# A nanobody against ClpS, residue by residue

The starting design is a 119-residue nanobody (VHH) that sits against helices and an adjoining loop of the bacterial ATP-dependent Clp protease adaptor protein ClpS. All structures and binding effects in this ranked series of variants come from calculation, not experiment.

Target sequence: MNSSLANRWTASLTTPVTKQREQGSGPDLLDAYRVVLFNDEEHTFEEVIEQIIKAVRCSRQKAEKHTWEVHTRGRSIVFAGAMLLCLRVSSILEEIALKTEIQTS

Starting design: EVQLLESGGGEVQPGGSLRLSCAASGFTVGTAFTSWYRQAPGKQREWVSHISNSGFTLYAESVKGRFTISRDNAKNTLYLQMSSLRAEDTAVYYCARIDTRSIAGGAVWGQGTLVTVKP

Predicted complex (target, then binder):
């Protein structure tokens, strides 16, 4: 909701957005969001590497690392940031039907 | 048929070095994703190092700076150069060819070669 953005500016935003300084113990583990990419049987390594580069705008080396993590561990955190950015990243990954989830960190 | 045969294991003292080899047949090492794994007694098999088809290498944190993965395409052989060995590196080491047609794909494994670092 757009109003929530206006909401944060100040107090910042009061908003939790804000920047909740509480990044640590507790409360603020929820300030940042992350995009998790999951394993599947439908995509080649190259397709996944290329899509991560497109979505995250990272180096190929970093995308290869994420793809390897998905292969070996079943999932990888491919991006962390504000919700709006995570939504964009997830949307681009899902253009080729990759499975993603946005989680609070 | 894809086959992998590891060699080069043995006993070494802490701080020593060994080079493991993995002779491959049935595929071309230089265009494959290949990895080294290890399994210590009583533990799960764990990933050690990886080299992609483009030559990009990755290492587990526990071995970074001490181990180097490489390949010789003319000999169709994968290598793991191990240096600064520690007792914790004692394990059976396996090479693997990764099926990259799916990110959930499996691997073909070698039989393993034992590395023992005497405490």
């Amino acid at each position: 909701m757009n109003s929530s953005l206006a909401n944060r500016w100040t107090a910042s935003l009061t908003t939790p957005v804000t920047k909740q300084r509480e990044q640590g113990s507790g409360p603020d583990l929820l300030d940042a969001y992350r995009v998790v990419l999951f394993n599947d049987e439908e995509h080649t390594f190259e397709e996944v590497i290329e899509q991560i580069i497109k979505a995250v705008r990272c180096s190929r080396q970093k995308a290869e690392k994420h793809t390897w993590e998905v292969h070996t561990r079943g999932r990888s955190i491919v991006f962390a940031g504000a919700m709006l950015l995570c939504l964009r990243v997830s949307s681009i990954l899902e253009e080729i039907a990759l499975k993603t989830e946005i989680q609070t960190s | 048929e894809v086959q992998l045969l590891e060699s080069g294991g043995g006993e070494v003292q802490p701080g020593g070095s060994l080079r493991l080899s993995c002779a491959a047949s049935g595929f071309t090492v230089g265009t494959a994703f290949t990895s080294w794994y290890r399994q210590a007694p009583g533990k799960q098999r764990e990933w050690v190092s990886h080299i992609s088809n483009s030559g990009f290498t990755l290492y587990a944190e526990s071995v970074k700076g001490r181990f180097t993965i490489s390949r010789d395409n003319a000999k169709n052989t994968l290598y793991l150069q191990m240096s600064s060995l520690r007792a914790e590196d004692t394990a059976v080491y396996y090479c693997a060819r990764i099926d990259t047609r799916s990110i959930a794909g499996g691997a073909v494994w070698g039989q393993g070669t034992l590395v023992t670092v005497k405490p």

Numbering runs sequentially along each chain, not by an antibody scheme. The binder's CDR2 lies along the target helix carrying Gln61, Glu64, Lys65 and Trp68. CDR1 touches target Phe45 and Trp68, while CDR3 makes backbone hydrogen bonds to target Asp40, His43 and Phe45. Each round makes replacements in the reference, the best design so far, and is judged against it.

## CDR2 along the helix

Q: In round 1, binder Ser54 hydrogen-bonds to target Glu64, and binder Leu58 rests on target Lys65 and Trp68. Do Ser54Thr and Leu58Asp together make binding tighter or looser?

A: Far tighter, by prediction, and this variant becomes the reference. Thr54 keeps the hydrogen bond, Asp58 forms a salt bridge with Lys65, and several contacts shift elsewhere. Pairing the lysine's charge plausibly helps, though this round cannot divide the credit between the replacements.

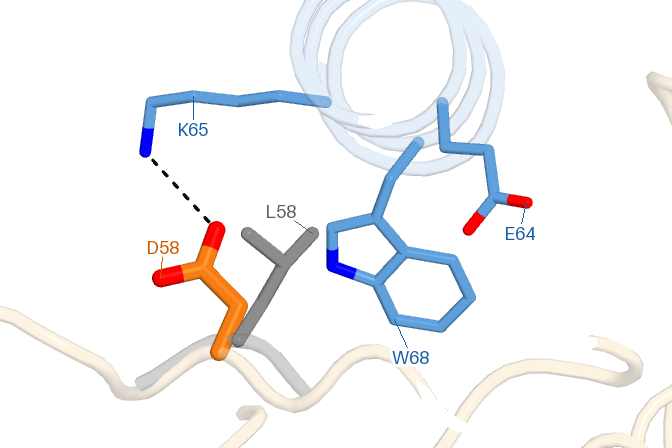
Leu58Asp is shown with the old side chain gray, the new one orange, and target Glu64, Lys65 and Trp68 blue. Here and below, any dashes link polar atoms that lie close in one sampled model; the description keeps to bonds found in a majority of the models.

## The edge of CDR3

Q: Binder Arg101 only grazes target His43 and Thr44. Does Arg101Ser bring about stronger binding in round 2?

A: No; predicted binding about matches the reference, so Arg101 stays. Serine is just as loosely engaged, suggesting that neither side chain contributes much.

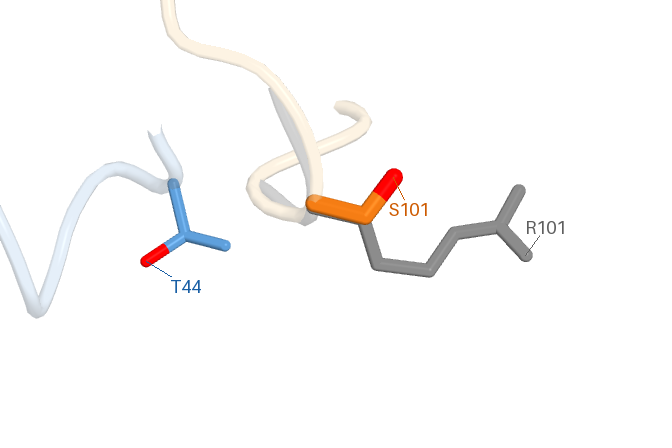
Arg101Ser is shown beside target Thr44.

Q: Binder Asp99 scarcely reaches target Phe45. Is the Asp99Met variant of round 3 worse at binding than the reference?

A: Yes, it is predicted to be worse. Methionine also hardly meets Phe45, while binder Ile103 trades target Thr67 for Asn39. These contacts do not explain the loss.

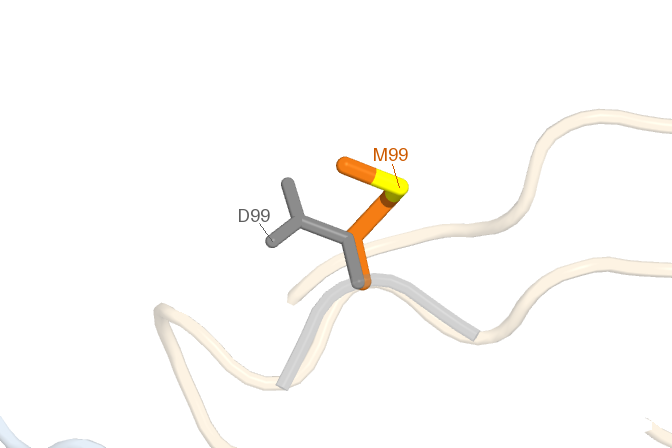
Asp99Met is shown with no target residue near enough to draw.

## CDR2 from target Arg60 to Trp68

Q: Binder Asp58 pairs with target Lys65. Does Asp58Ser make the nanobody bind better in round 4?

A: No, it is expected to bind far worse, and it cannot be placed reliably on the target. Losing the negative charge opposite the lysine is a likely cause.

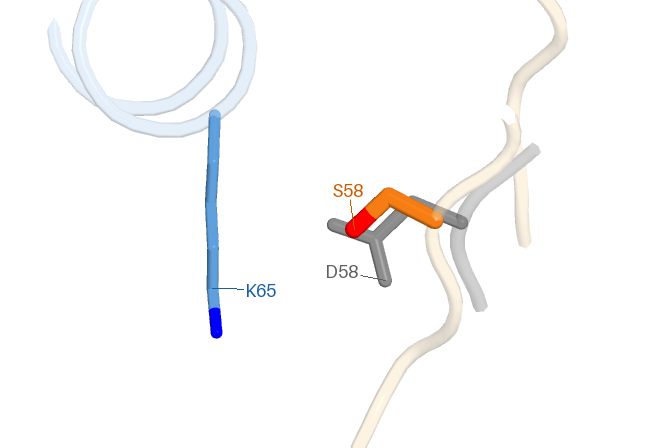
Asp58Ser is shown with target Lys65.

Q: Binder Phe56 lies against target Arg60, Gln61 and Glu64. Does Phe56Glu raise binding in round 5?

A: It doesn't; it lowers predicted binding sharply, leaving no trustworthy model of the complex. Glutamate removes a flat packing surface and may also be repelled by Glu64.

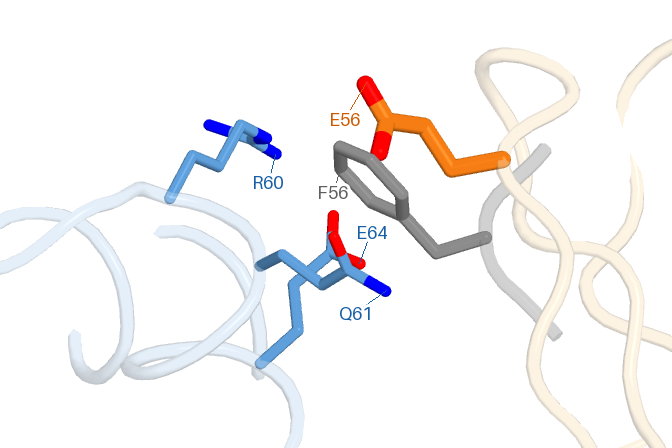
Phe56Glu is shown with target Arg60, Gln61 and Glu64.

Q: Binder His50 touches target Trp68. In round 6, does the His50Tyr variant bind more tightly or more loosely?

A: More tightly, according to the calculation, and it becomes the reference. Tyr50 still meets Trp68, and the backbone of binder Thr57 gains a hydrogen bond to target Gln61. The larger aromatic ring may fit the tryptophan more snugly.

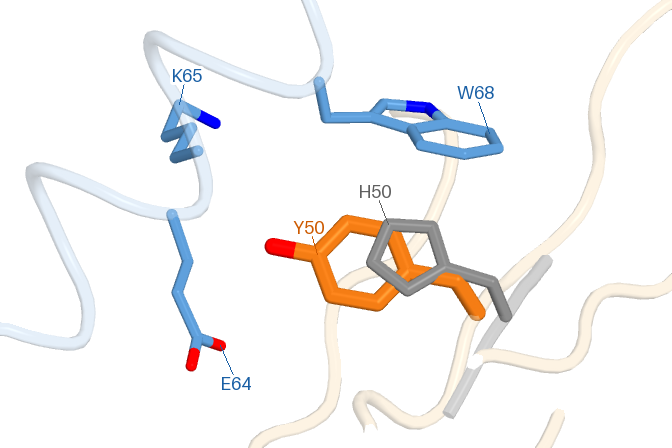
His50Tyr is shown with target Glu64, Lys65 and Trp68.

Q: Round 7 returns to binder Phe56, over target Arg60, Gln61 and Glu64. Does Phe56Tyr bring about stronger binding?

A: No; computed binding is about level with the reference, which keeps Phe56. Tyrosine covers the same residues, although the hydrogen bond from binder Thr57 disappears. The shared ring probably does the work, with little added by the hydroxyl.

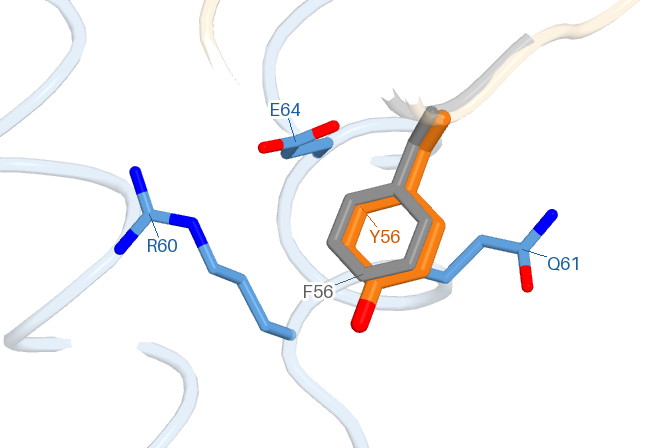
Phe56Tyr is shown against target Arg60, Gln61 and Glu64.

Q: Round 8 makes the replacement Phe56Trp over that same target patch. Is this variant worse at binding?

A: Yes, it is modelled as worse. Tryptophan keeps target Gln61 and Glu64 but loses Arg60, and binder Thr57 loses its hydrogen bond. Tyrosine sheds that bond without penalty, so an awkward fit of the bulkier ring is the likelier reason.

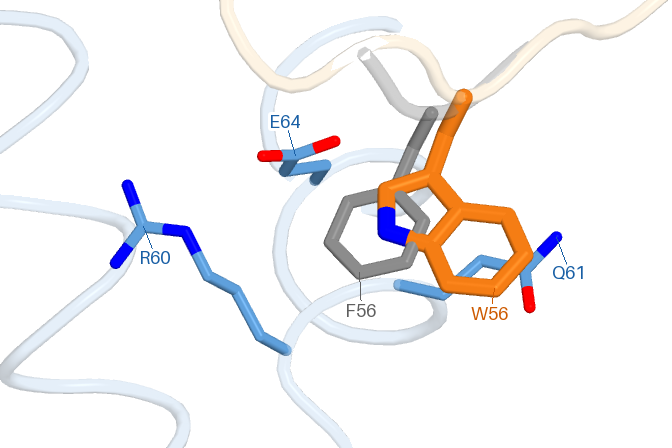
Phe56Trp is shown with target Arg60, Gln61 and Glu64.

Q: Binder Ser52 hydrogen-bonds to target Glu64. Does Ser52Thr improve binding in round 9?

A: No, predicted binding is far worse. Threonine keeps the bond and adds packing against Glu64, so the contacts alone offer no explanation. Its extra methyl group may crowd a tight site.

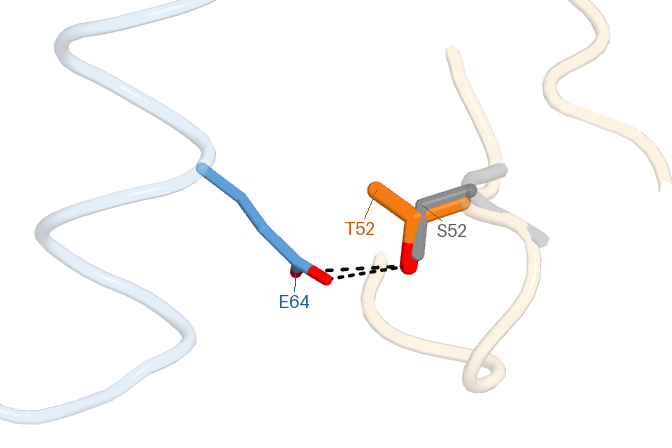
Ser52Thr is shown beside target Glu64.

## CDR3 around target Phe45

Q: Binder Ile103 nestles among target Asn39, Asp40, Phe45 and Val48, and its backbone bonds to target His43 and His71. Does Ile103Leu tighten or loosen binding in round 10?

A: Neither; the variant is predicted to bind about as well, and Ile103 stays. Leucine keeps the backbone bonds and exchanges target Asp40 for Val70. Binder Thr57 loses its bond, and binder Ile98 parts from target His71. The site seems to accept either aliphatic shape.

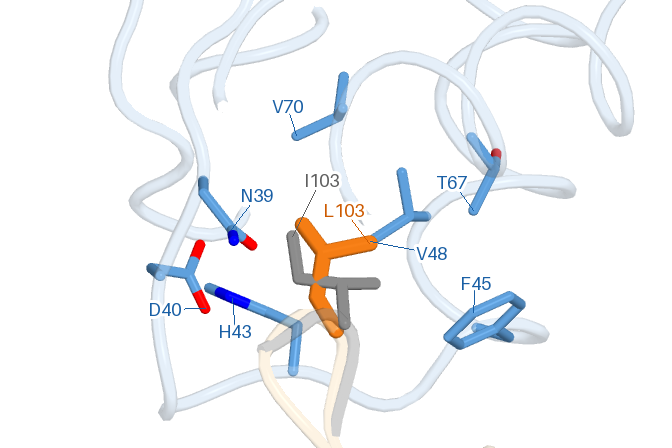
Ile103Leu is shown among target Asn39, Asp40, His43, Phe45, Val48, Thr67 and Val70.

Q: Binder Ile98 contacts target Phe45, Trp68 and His71. Does Ile98Phe bring about stronger binding in round 11?

A: No, computed binding weakens greatly, and no dependable pose emerges. The space among these target rings is probably too small for another ring.

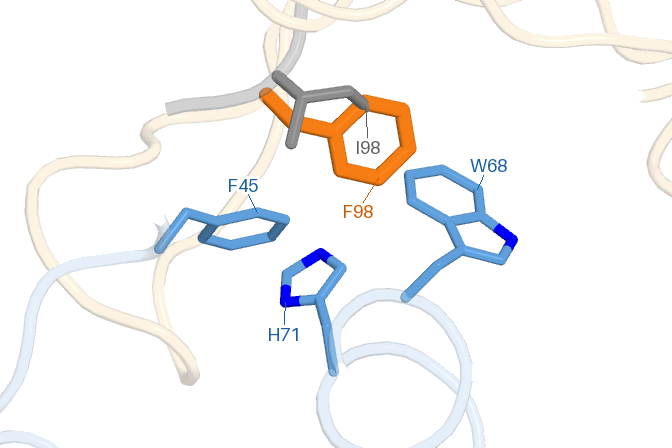
Ile98Phe is shown with target Phe45, Trp68 and His71.

Q: Binder Thr100 leans on target Phe45, and their backbones share a hydrogen bond. Is the Thr100Ser variant of round 12 worse at binding?

A: Yes, far worse in the prediction. Serine retains both interactions, but binder Tyr37 loses contact with target Trp68, and binder Thr57 with target Gln61. Threonine's branched side chain may help hold CDR3 in shape.

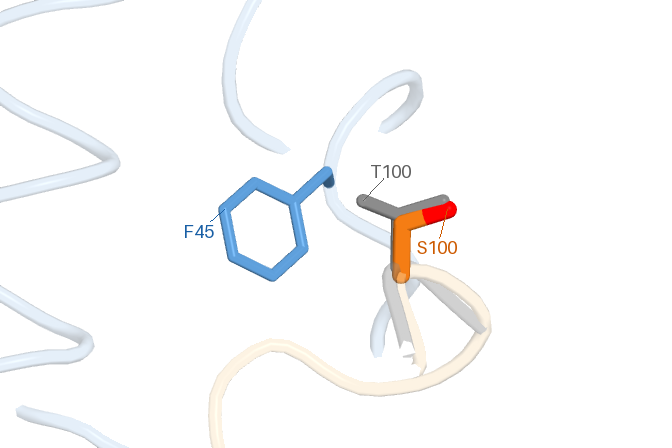
Thr100Ser is shown beside target Phe45.

Q: Binder Ile98 and Thr100 both touch target Phe45, with Ile98 also reaching target Trp68 and His71. Do Ile98Leu and Thr100Tyr together improve binding in round 13?

A: No, the pair is expected to bind far worse, and its placement is uncertain. Altered shapes around Phe45 may spoil the fit, but neither replacement can be blamed alone.

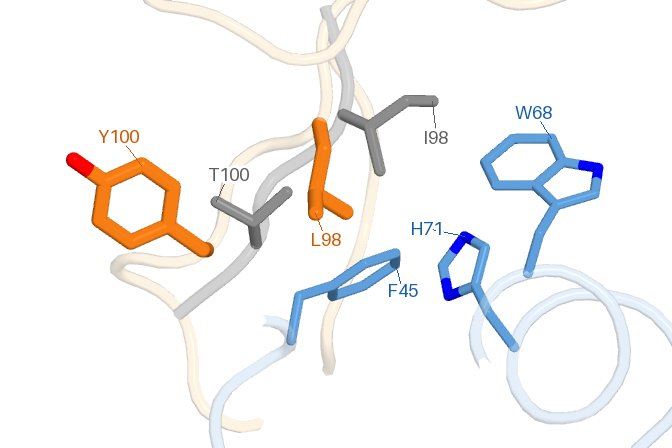
Ile98Leu and Thr100Tyr are laid onto the earlier design's pose, with target Phe45, Trp68 and His71.

## The polar contacts of CDR2

Q: Round 14 revisits binder Ser52, a hydrogen-bond partner of target Glu64. Does Ser52His raise binding?

A: It doesn't; predicted binding falls steeply, with no reliable bound arrangement. Taken with the threonine result, this suggests there is room only for a very small side chain.

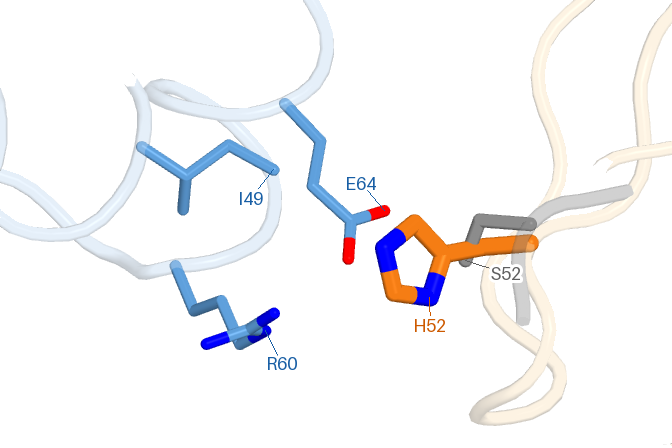
Ser52His is laid onto the earlier design's pose, with target Ile49, Arg60 and Glu64.

Q: Binder Asp58 has its salt bridge to target Lys65. In round 15, does the Asp58Asn variant bind more tightly or more loosely?

A: Far more loosely, by calculation. Asparagine touches the lysine without a salt bridge, and the loss comes even though binder Lys64 no longer sits near that like charge. Since asparagine is close to aspartate in size, and serine also fares badly, the negative charge appears to be what matters.

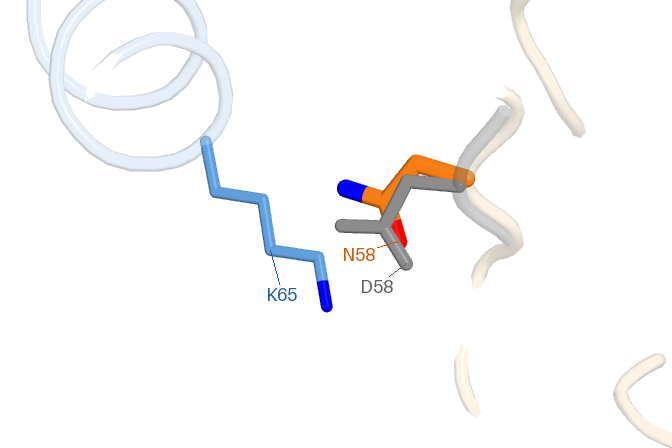
Asp58Asn is shown with target Lys65.

## CDR2 and CDR3 together

Q: Binder Phe56 covers target Arg60, Gln61 and Glu64, while binder Ala104 touches target Glu41 and bonds backbone to backbone with target Asp40. Do Phe56Ser and Ala104Tyr bring about stronger binding in round 16?

A: No, modelled binding weakens greatly, and the nanobody has no well-defined position. Removing the ring at 56, adding bulk at 104, or both could be responsible.

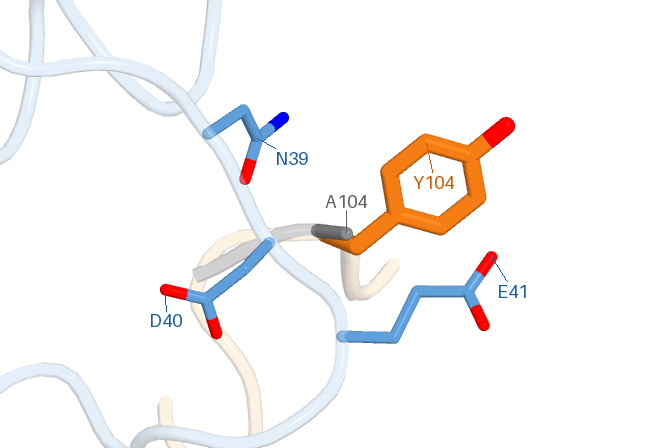
Ala104Tyr is shown with target Asn39, Asp40 and Glu41.

Q: Binder Tyr50 meets target Trp68, and binder Ile103 sits among target Asn39, Asp40, Phe45 and Val48. Is round 17's variant, with Tyr50Met and Ile103His, worse at binding?

A: Yes, it is predicted to be far worse, and the pose shifts. Met50 still reaches Trp68, but His103 merely brushes target Glu42 and Thr44, without the backbone bonds to target His43 and His71. Contacts along the helix also rearrange. Polar histidine may suit the isoleucine's site poorly, though its effect cannot be separated from methionine's.

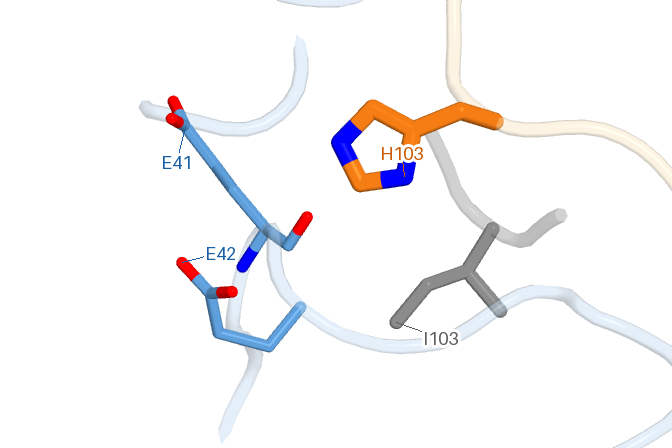
Ile103His is shown with target Glu41 and Glu42, the old binder laid onto the new pose.

## CDR1 and CDR3 at the aromatic patch

Q: Binder Phe33 rests against target Phe45 and Trp68. Does Phe33Trp make the nanobody bind better in round 18?

A: Yes, predicted binding goes up, and this variant becomes the reference. Trp33 keeps both partners and also reaches target Glu64. Binder Thr54 gains contact with target Arg60, while binder Thr57 loses its hydrogen bond. The broader ring probably covers the patch more fully.

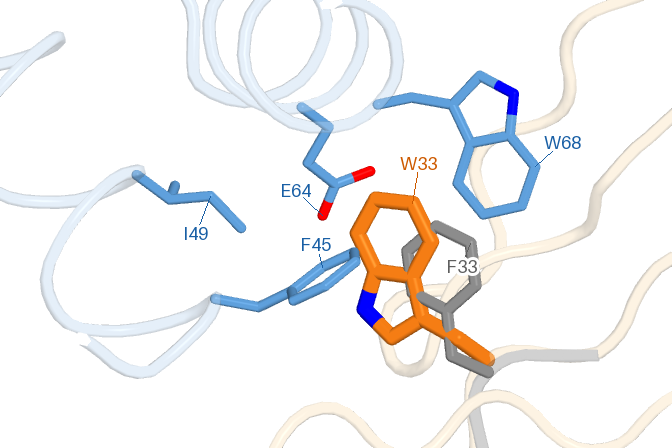
Phe33Trp is shown with target Phe45, Ile49, Glu64 and Trp68.

Q: Binder Thr100 holds target Phe45 through packing and a backbone hydrogen bond. Does Thr100Ile raise binding in round 19?

A: It doesn't; computed binding is about flat, so Thr100 stays. Isoleucine preserves both interactions. Like threonine, and unlike serine, it branches at the beta carbon, which suggests that shape matters more here than the hydroxyl.

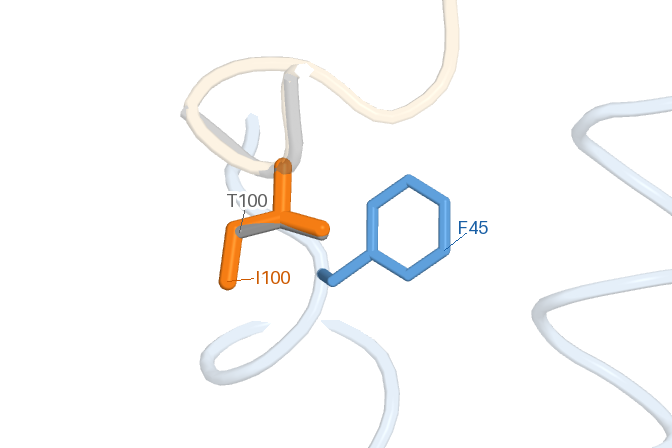
Thr100Ile is shown beside target Phe45.

## The whole interface

The best design overall comes from round 18. It carries Phe33Trp, His50Tyr, Ser54Thr and Leu58Asp, has a confidently modelled interface, and is predicted to bind far better than the start.

Final design: EVQLLESGGGEVQPGGSLRLSCAASGFTVGTAWTSWYRQAPGKQREWVSYISNTGFTDYAESVKGRFTISRDNAKNTLYLQMSSLRAEDTAVYYCARIDTRSIAGGAVWGQGTLVTVKP

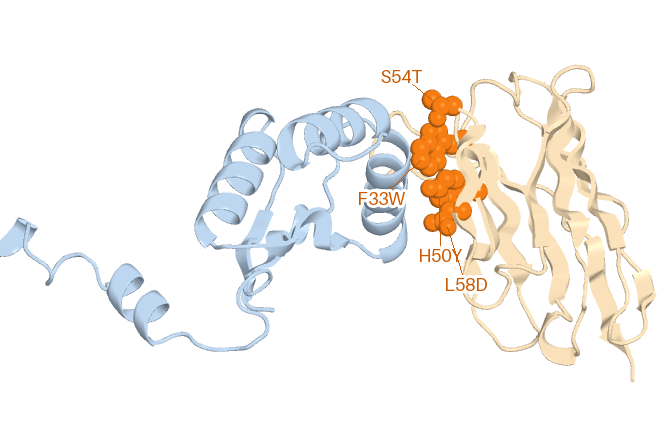
The final complex is shown with the target pale blue, the binder pale orange, and side chains that differ from the start as orange spheres.

Around target Phe45 and Trp68, the predictions favor large aromatics at binder positions 33 and 50, with the smaller isoleucine at 98. Along the helix, they favor serine at binder position 52 for target Glu64, phenylalanine or tyrosine at 56, and aspartate at 58 opposite target Lys65, although the final model shows that pair touching without a salt bridge. In CDR3, whose backbone bonds to target Asp40, His43 and Phe45, they favor a beta-branched residue at 100 and isoleucine or leucine at 103.

The same predictions argue against enlarging binder residues 52 or 98, neutralizing 58, putting glutamate or tryptophan at 56, or using methionine at 99 or serine at 100. Tyrosine at 100 or 104 and histidine at 103 also deserve caution, though they appear only alongside other replacements.